Q: The target is an FeS cluster biogenesis domain-containing protein from Cyanobacteriota: MIQLSSAAANEIERLKSKQQASHIFFRLAVKSGGCSGLYYDMSFDEAAKLGDRVVTTNGLQVVIDAESQKYVNGLTVDYSEDLMGGGFRFQNPQASVSCGCGNSFSTAKE

The starting nanobody, numbered sequentially along its chain, is: QVQLQESGGGLVQAGGSLRLSCAASGTDSEINDSGWYRQAPGKERELVASIGSSGHTDYADSVKGRFTISRDNAKNTVYLQMNSLKPEDTAVYYCAVVWVDYDGDIEIYEYWGQGTQVTVSS

Folding the sequences together gives this model.
């Protein structure tokens, strides 16, 4: 199960309100790439795929594709405006290595 | 209640062609994603081809260049044209569709056909 902090949920909802589409939802995916082999991809999508799962946390629905579901169990997403601009922060108990940027990771199983 | 009707399977010689059809009924809602999956005996079900609402297609590596997925929105029907068939294409083929209900909290609905047998003899 994924968890969003209140700050993360509020920021995602703010970003969603800036989209110029009426039938959209927030998607979180884990994709190949980045400095550690896997990275988090946050997007707004209009269409579901087979195997998508909806998780509700702090009043926000998060859609997670089938491939990504195994990587996001226990993931916590936070948002902070401590520096210039803002940033999402990912804390994943499955990650054995995280990139310095925090958006890329790998698991202990290789 | 959405129902899917698959047709077009059967027995064919290697090198031959088949065209599978999947007609959806029971709703006028826009289908977001449609696809064909297959399951051979003793194997897990695998994606063969998919087509999204925008027309974007995706194919398993094993069928690229031989199979073509298409959609007729007026008939609410998805097709899989299978050319240059091989014995390893033998499987039960399942049509699947997914759509989103945006009324209130979003809900994702996933429907599967009952399967149609494709057998490719050498």
């Amino acid at each position: 199960m994924i968890q969003l902090s209140s700050a993360a949920a509020n920021e995602i909802e703010r970003l969603k309100s800036k989209q110029q589409a009426s039938h959209i939802f927030f998607r979180l995916a884990v994709k190949s790439g980045g400095c550690s082999g896997l990275y988090y991809d946050m997007s707004f999508d209009e269409a579901a795929k087979l195997g998508d799962r909806v998780v509700t946390t702090n009043g926000l629905q998060v859609v997670i594709d089938a491939e990504s579901q195994k990587y996001v169990n226990g993931l916590t997403v936070d948002y902070s405006e401590d520096l210039m601009g803002g940033g999402f922060r990912f804390q994943n108990p499955q990650a054995s290595v995280s990139c310095g940027c925090g958006n890329s990771f790998s698991t202990a199983k290789e | 209640q959405v129902q899917l009707q698959e047709s077009g399977g059967g027995l064919v010689q290697a090198g031959g062609s088949l065209r599978l059809s999947c007609a959806a009924s029971g709703t006028d809602s826009e289908i977001n994603d449609s696809g064909w999956y297959r399951q051979a005996p003793g194997k897990e079900r695998e994606l063969v081809a998919s087509i999204g609402s925008s027309g974007h297609t995706d194919y398993a590596d094993s069928v690229k260049g031989r199979f073509t997925i298409s959609r007729d929105n007026a008939k609410n029907t998805v097709y899989l044209q299978m050319n240059s068939l091989k014995p390893e294409d033998t499987a039960v083929y399942y049509c699947a569709v997914v759509w989103v209900d945006y009324d209130g909290d979003i809900e994702i609905y996933e429907y599967w056909g009952q399967g149609t047998q494709v057998t490719v003899s050498s």

A: Every structure and binding effect here comes from computation rather than measurement.

Q: Take D33G+A96I+V98L+Y102W. Binder Asp33, Ala96 and Val98 lie along target Ala48 to Leu50, while Tyr102 meets target His23 and hydrogen-bonds to the Glu46 backbone. Is this bad news for binding?

A: No, the prediction is about neutral, so the start remains the incumbent. Trp102 covers target His23, Ile24 and Phe25 but drops the hydrogen bond. Ile96 presses on target Leu50, while Gly33 lets go of Lys49. Gains and losses may cancel.

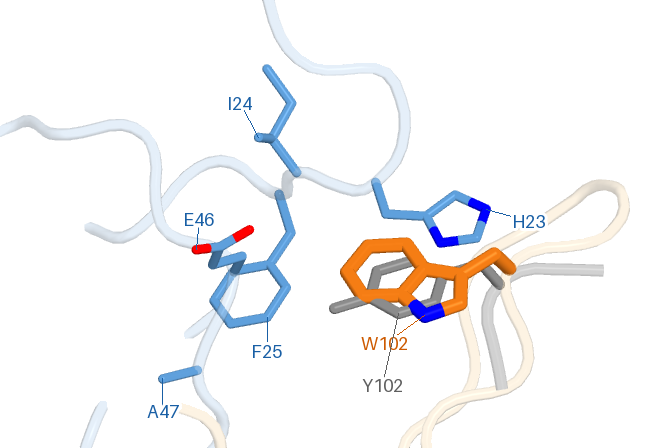
Y102W (old side chain gray, new orange) beside target His23, Ile24 and Phe25 (blue). Each close-up shows one of several predicted models, with close polar atoms joined by dashes; the discussion ignores those that don't recur across predictions.

Q: Binder Asp33 rests on target Lys49, and Val98 on target Ala48, Lys49 and Leu50. Would you expect D33N+V98A to destabilise the complex?

A: No, it is predicted to be stabilised, and this becomes the incumbent. Asn33 keeps target Lys49, reaches Leu50 and hydrogen-bonds to its backbone. Ala98 touches only that leucine, which binder Leu47 also meets, and binder Tyr37 bonds to the target's Gly51 backbone. The smaller alanine may let this target loop settle closer, though neither substitution is tested alone.

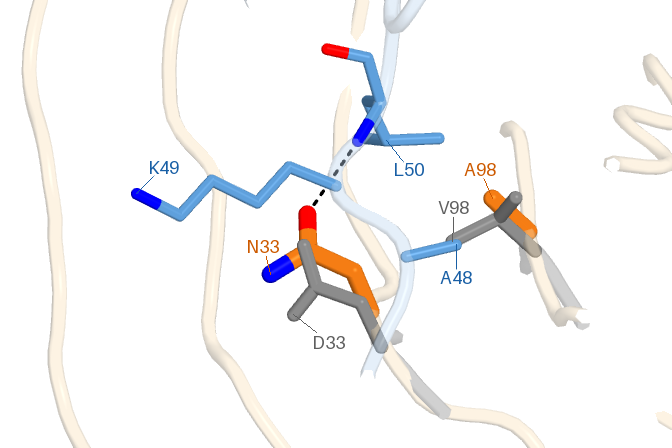
D33N+V98A beside target Ala48, Lys49 and Leu50.

Q: Binder Asn32, Tyr102 and Glu110 hydrogen-bond to the target's backbone, and Asp105 touches target Gln61. Would N32V+Y102L+D105N+E110F be preferred over the incumbent?

A: No, the incumbent is predicted to bind far better, and the mutant cannot be placed reliably. Valine, leucine and phenylalanine side chains cannot make those hydrogen bonds, a plausible cause.

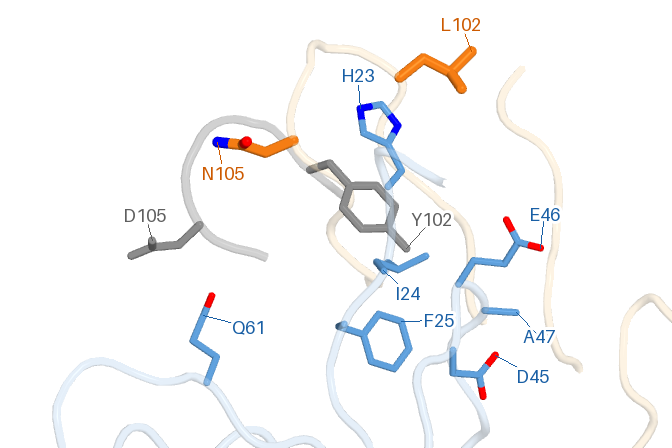
Y102L+D105N overlaid on the incumbent's pose, near target His23, Glu46 and Gln61.

Q: In CDR3, Tyr102 lies against target His23, Ile24 and Phe25, and Ile106 against target Phe25, Val54 and Gln61. Assess whether Y102N+I106Q damages binding.

A: It does; predicted binding suffers badly, with no dependable arrangement of the complex. Two polar amides probably make poor cover for this largely hydrophobic patch.

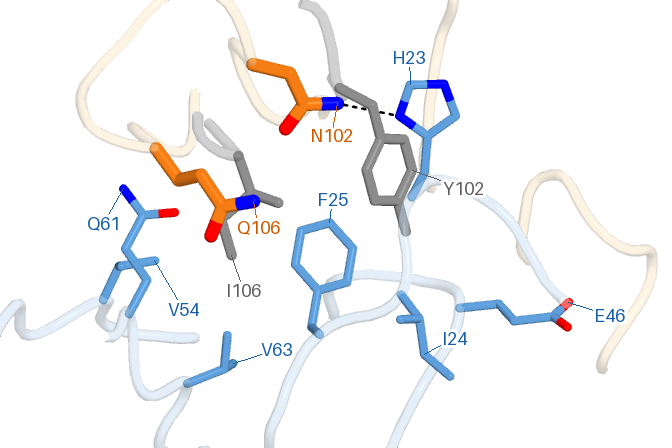
Y102N+I106Q near target His23, Phe25, Val54 and Gln61.

Q: Binder Gly35 and Ser50 graze target Leu50, Tyr102 covers target His23 to Phe25, and Ile108 sits among target Ala48, Asp52, Val54 and Val63. Is G35R+S50E+Y102S+I108Q bad news?

A: Yes, predicted binding falls sharply, and the mutant's position is uncertain. Losing the ring and putting glutamine against two valines could both hurt, as could new charges beside the leucine.

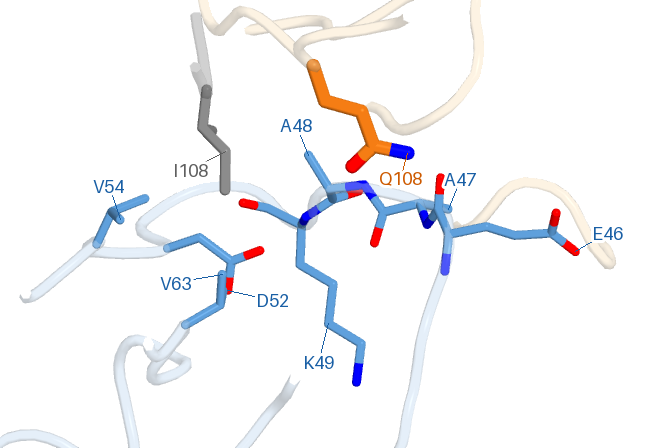
I108Q overlaid on the incumbent's pose, near target Ala48, Val54 and Val63.

Q: Binder Asn32 touches target Ala47 and Ala48, bonding to the latter's backbone; binder Gly52 and Asp101 have no lasting contacts. Would N32D+G52Y+D101E destabilise the complex?

A: No, the modelled complex is more stable, and all three carry forward. Asp32 preserves the asparagine's contacts, Glu101 stays clear, and Tyr52 now leans on target Lys49. An aromatic ring suits lysine's long hydrocarbon stem, which may contribute.

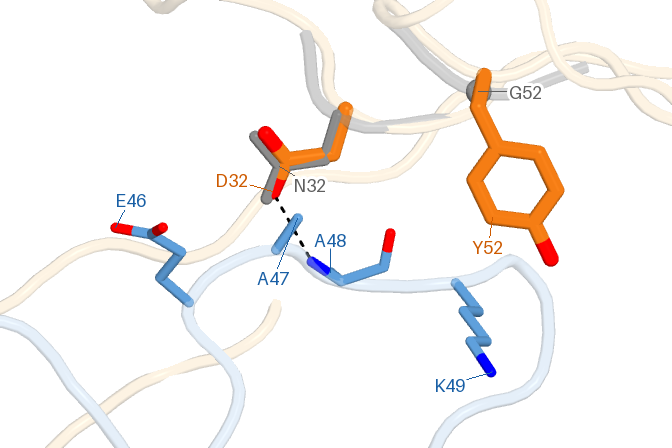
N32D+G52Y beside target Ala47, Ala48 and Lys49.

Q: Binder Asp32 and Asn33 hold target Ala47 to Leu50, Ile106 meets target Phe25, Val54 and Gln61, and Glu30 makes no regular contact. Would E30S+D32N+N33T+I106L be preferred?

A: No; neither is predicted to bind better, so the incumbent stays. Asn32 keeps the same contacts, Thr33 bonds to the backbone of target Ala48 instead of Leu50, and Leu106 retains target Phe25 and the backbone bond to Gln61. These fairly conservative substitutions seem to preserve enough of the interface here.

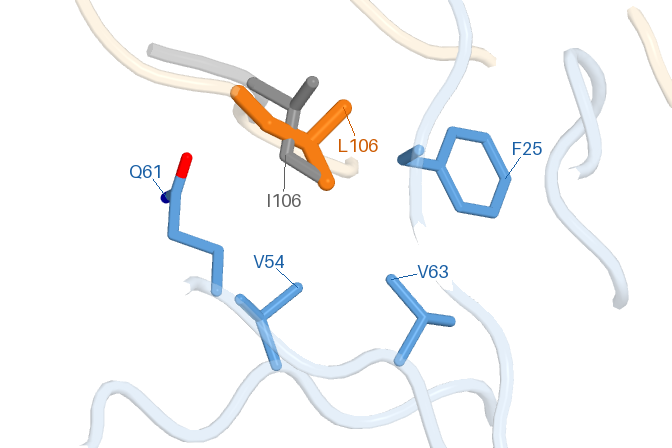
I106L beside target Phe25, Val54 and Gln61.

Q: Assess whether D32N+N33R+G35V+V100T damages binding. Binder Asp32 and Asn33 bond to the backbone of target Ala48 and Leu50, Gly35 skims that leucine, and Val100 touches target Phe25.

A: It does; computed binding is much weaker, without a trustworthy placement. Arginine and valine may crowd the target loop around Leu50, but the individual effects cannot be separated.

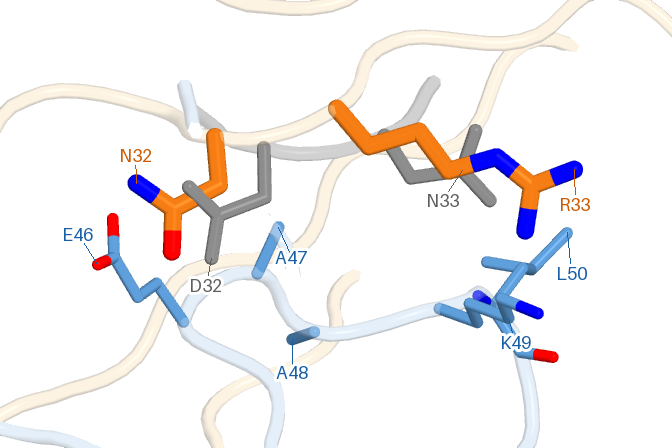
D32N+N33R near target Ala48, Lys49 and Leu50.

Q: Binder Ser53 has no persistent contact, and Trp99 only brushes target Ala48. Is S53R+W99I bad news for binding?

A: Yes, the predicted loss is large. Arg53 just reaches target Glu46, Ile99 sits out of contact, and binder Tyr37 and Leu47 lose their respective links to target Gly51 and Leu50. These contacts explain little; perhaps the tryptophan supports the shape of CDR3.

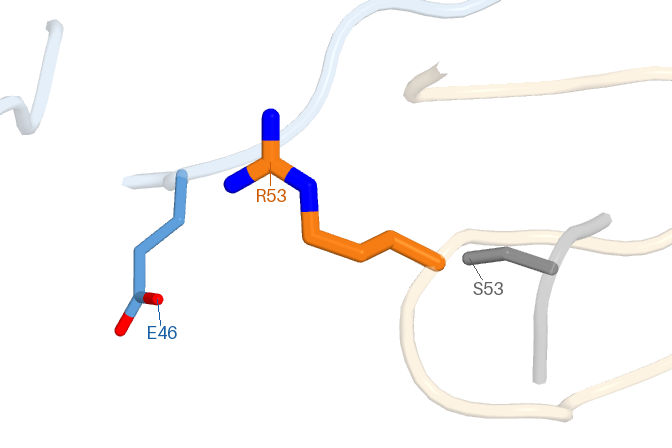
S53R beside target Glu46.

Q: Binder Ala96 lightly touches target Leu50, while Tyr102 bonds to the backbone of target His23 and Glu46. Would you expect A96F+Y102E to destabilise the complex?

A: Yes, it is predicted to be greatly destabilised. Phe96 presses on target Leu50, but binder Asn33 and Leu47 no longer rest against it. Glu102 merely skims target Lys16, His23 and Ile24. Glutamate probably cannot replace the ring's broad contact, and phenylalanine may displace its neighbours.

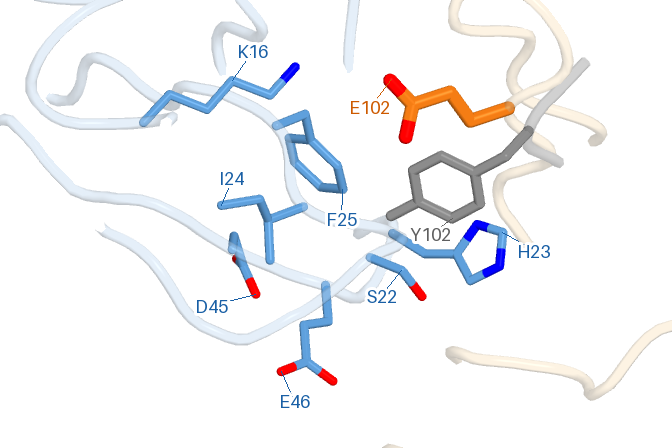
Y102E near target Lys16, His23, Ile24 and Glu46.

Q: Binder Ser34 grazes target Leu50, and Tyr52 rests on target Lys49. Would S34N+Y52F be preferred over the incumbent?

A: No; they are predicted to bind about equally, and the incumbent stays. Asn34 and Phe52 reproduce the earlier contacts, suggesting that the tyrosine's hydroxyl adds little.

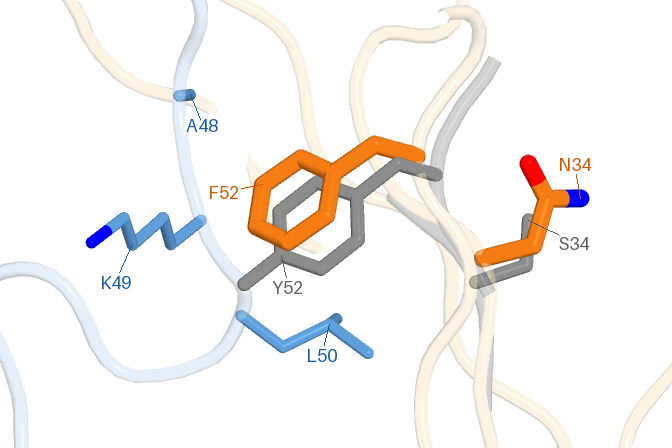
S34N+Y52F beside target Lys49 and Leu50.

Q: Binder Ser50 brushes target Leu50, Asp105 touches target Gln61, and Ser53 and Ser54 lack lasting contacts. Assess whether S50H+S53R+S54N+D105G damages binding.

A: It doesn't; predicted binding improves, and this mutant becomes the incumbent. His50 grazes target Leu50, Arg53 target Glu46 and Ala47, and Gly105 target Gln61, while Asn54 stays clear. Binder Tyr37 and Leu47 actually lose their contacts, so the interface offers no clear explanation. Glycine might ease a turn in CDR3. Since Arg53 is tolerated here, W99I becomes the likelier cause of the S53R+W99I loss.

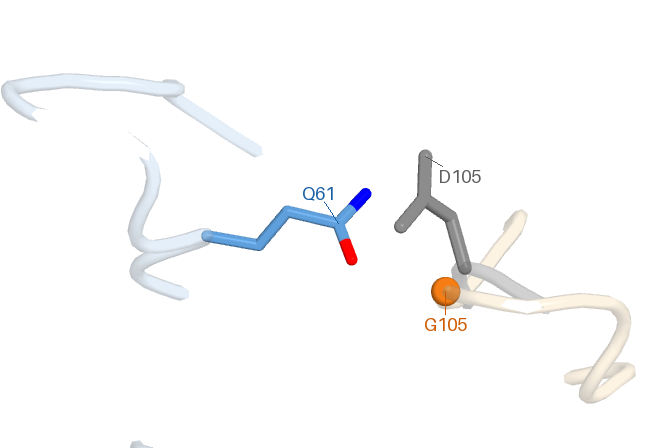
D105G beside target Gln61.

Q: Is D32Y+Y102S bad news? Binder Asp32 sits against target Ala47 and Ala48, and Tyr102 against target His23 to Phe25.

A: Yes, binding is expected to drop steeply, and no reliable complex emerges. Tyrosine may be too bulky at position 32, while serine is probably too short to fill the ring's place.

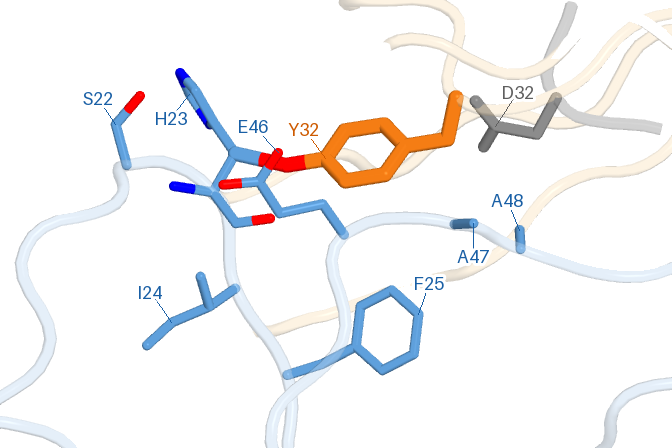
D32Y near target Glu46, Ala47 and Ala48.

Q: Binder Asp32 bonds to the target's Ala48 backbone, and Val100 and Ile106 share target Phe25. Would D32R+V100I+I106E destabilise the complex?

A: Yes, severely in the prediction, which leaves the binding geometry unresolved. Burying glutamate against target Phe25 and Val54 is likely costly, and arginine may not fit where the short aspartate does.

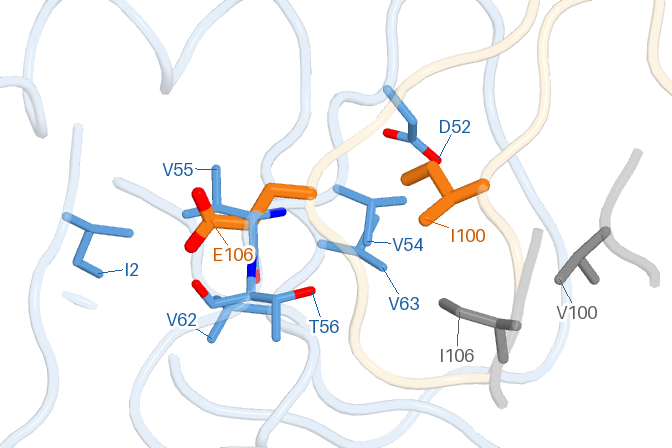
V100I+I106E overlaid on the incumbent's pose, near target Asp52, Val54 and Val63.

Q: Binder Asp32 and Asn33 still hold target Ala47 to Leu50, and Ile106 meets target Phe25, Val54 and Gln61. Would D32N+N33T+I106L be preferred now?

A: No, the incumbent is predicted to bind far better. Leu106 keeps the isoleucine's contacts and Asn32 adds a bond to target Glu46, but Thr33 moves to target Ala48. Binder Ala98, Val100 and Tyr102 lose target Leu50, Phe25 and Ile24, respectively. The same substitutions are neutral alongside E30S on the previous incumbent, so their effect apparently depends on the surrounding sequence.

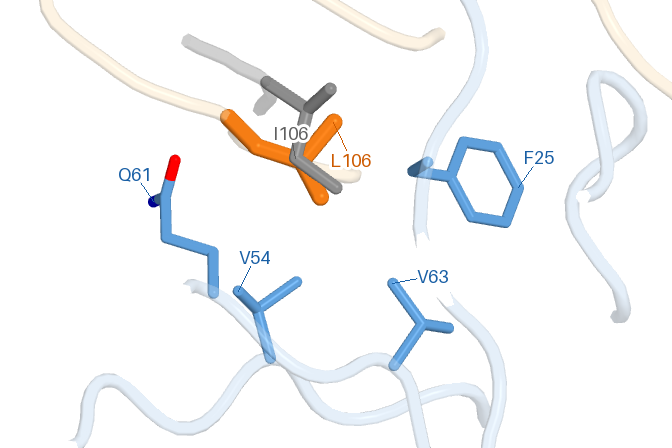
I106L among target Phe25, Val54, Gln61 and Val63.

Q: Assess whether Y102L+I108D damages binding. Binder Tyr102 bonds to target His23 and Glu46, and Ile108 nestles against target Ala48, Asp52, Val54 and Val63.

A: It does; modelled binding is far poorer, and the mutant has no convincing placement. Aspartate would bring a charge into a hydrophobic site beside the like-charged target Asp52, probably compounding the loss of tyrosine's hydrogen bonds.

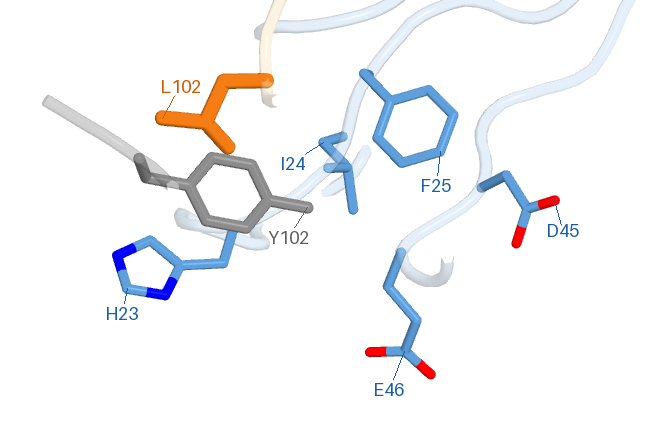
Y102L overlaid on the incumbent's pose, near target His23, Phe25 and Glu46.

Q: Binder Gly35 grazes target Leu50, Ala98 rests on it, and Tyr102 covers target His23 to Phe25. Is G35R+A98V+Y102A bad news?

A: Yes, predicted binding suffers heavily, with no dependable structure. Alanine removes the ring and its hydroxyl, and two larger side chains may crowd the leucine.

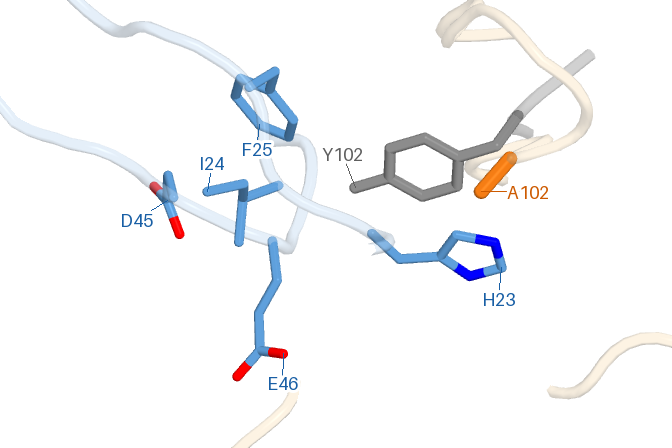
Y102A overlaid on the incumbent's pose, near target His23, Ile24 and Phe25.

Q: Which design is best overall?

A: The one carrying N32D+D33N+S50H+G52Y+S53R+S54N+V98A+D101E+D105G, which is predicted to bind far better than the start, with a confidently modelled interface: QVQLQESGGGLVQAGGSLRLSCAASGTDSEIDNSGWYRQAPGKERELVAHIYRNGHTDYADSVKGRFTISRDNAKNTVYLQMNSLKPEDTAVYYCAVAWVEYDGGIEIYEYWGQGTQVTVSS

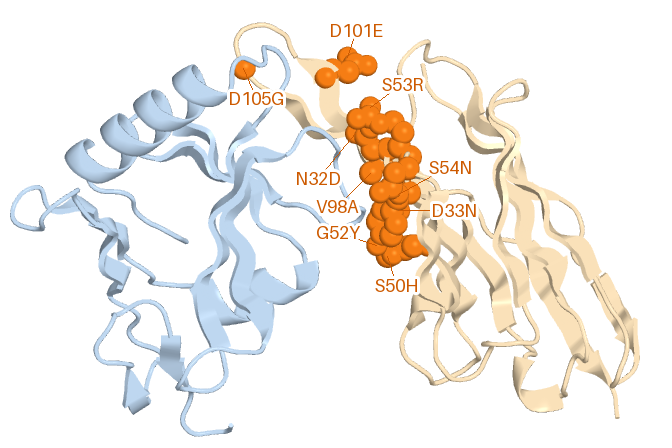
The final complex, with the target pale blue, the binder pale orange and side chains that differ from the start as orange spheres.

Q: What does this target want from a binder?

A: The predictions favor hydrophobic side chains at binder positions 100, 106 and 108, here a valine and two isoleucines, covering Phe25, Val54 and Val63 on the target's strands. They favor an aromatic at 102, where tyrosine covers target His23 to Phe25 and bonds to the His23 and Glu46 backbone. Tryptophan appears in a neutral mutant; every non-aromatic replacement appears in a much worse one, though always with other substitutions.

Along the target loop from Ala47 to Gly51, they favor polar side chains that hydrogen-bond to its backbone, namely binder Asp32, Asn33 and Glu110, with small residues such as Ala96 and Ala98 against target Leu50.

They argue against polar or charged residues at binder 106 and 108, bulk at 32, 33 and 35, and possibly removing Trp99. Even conservative substitutions need reassessing when the rest of the binder changes.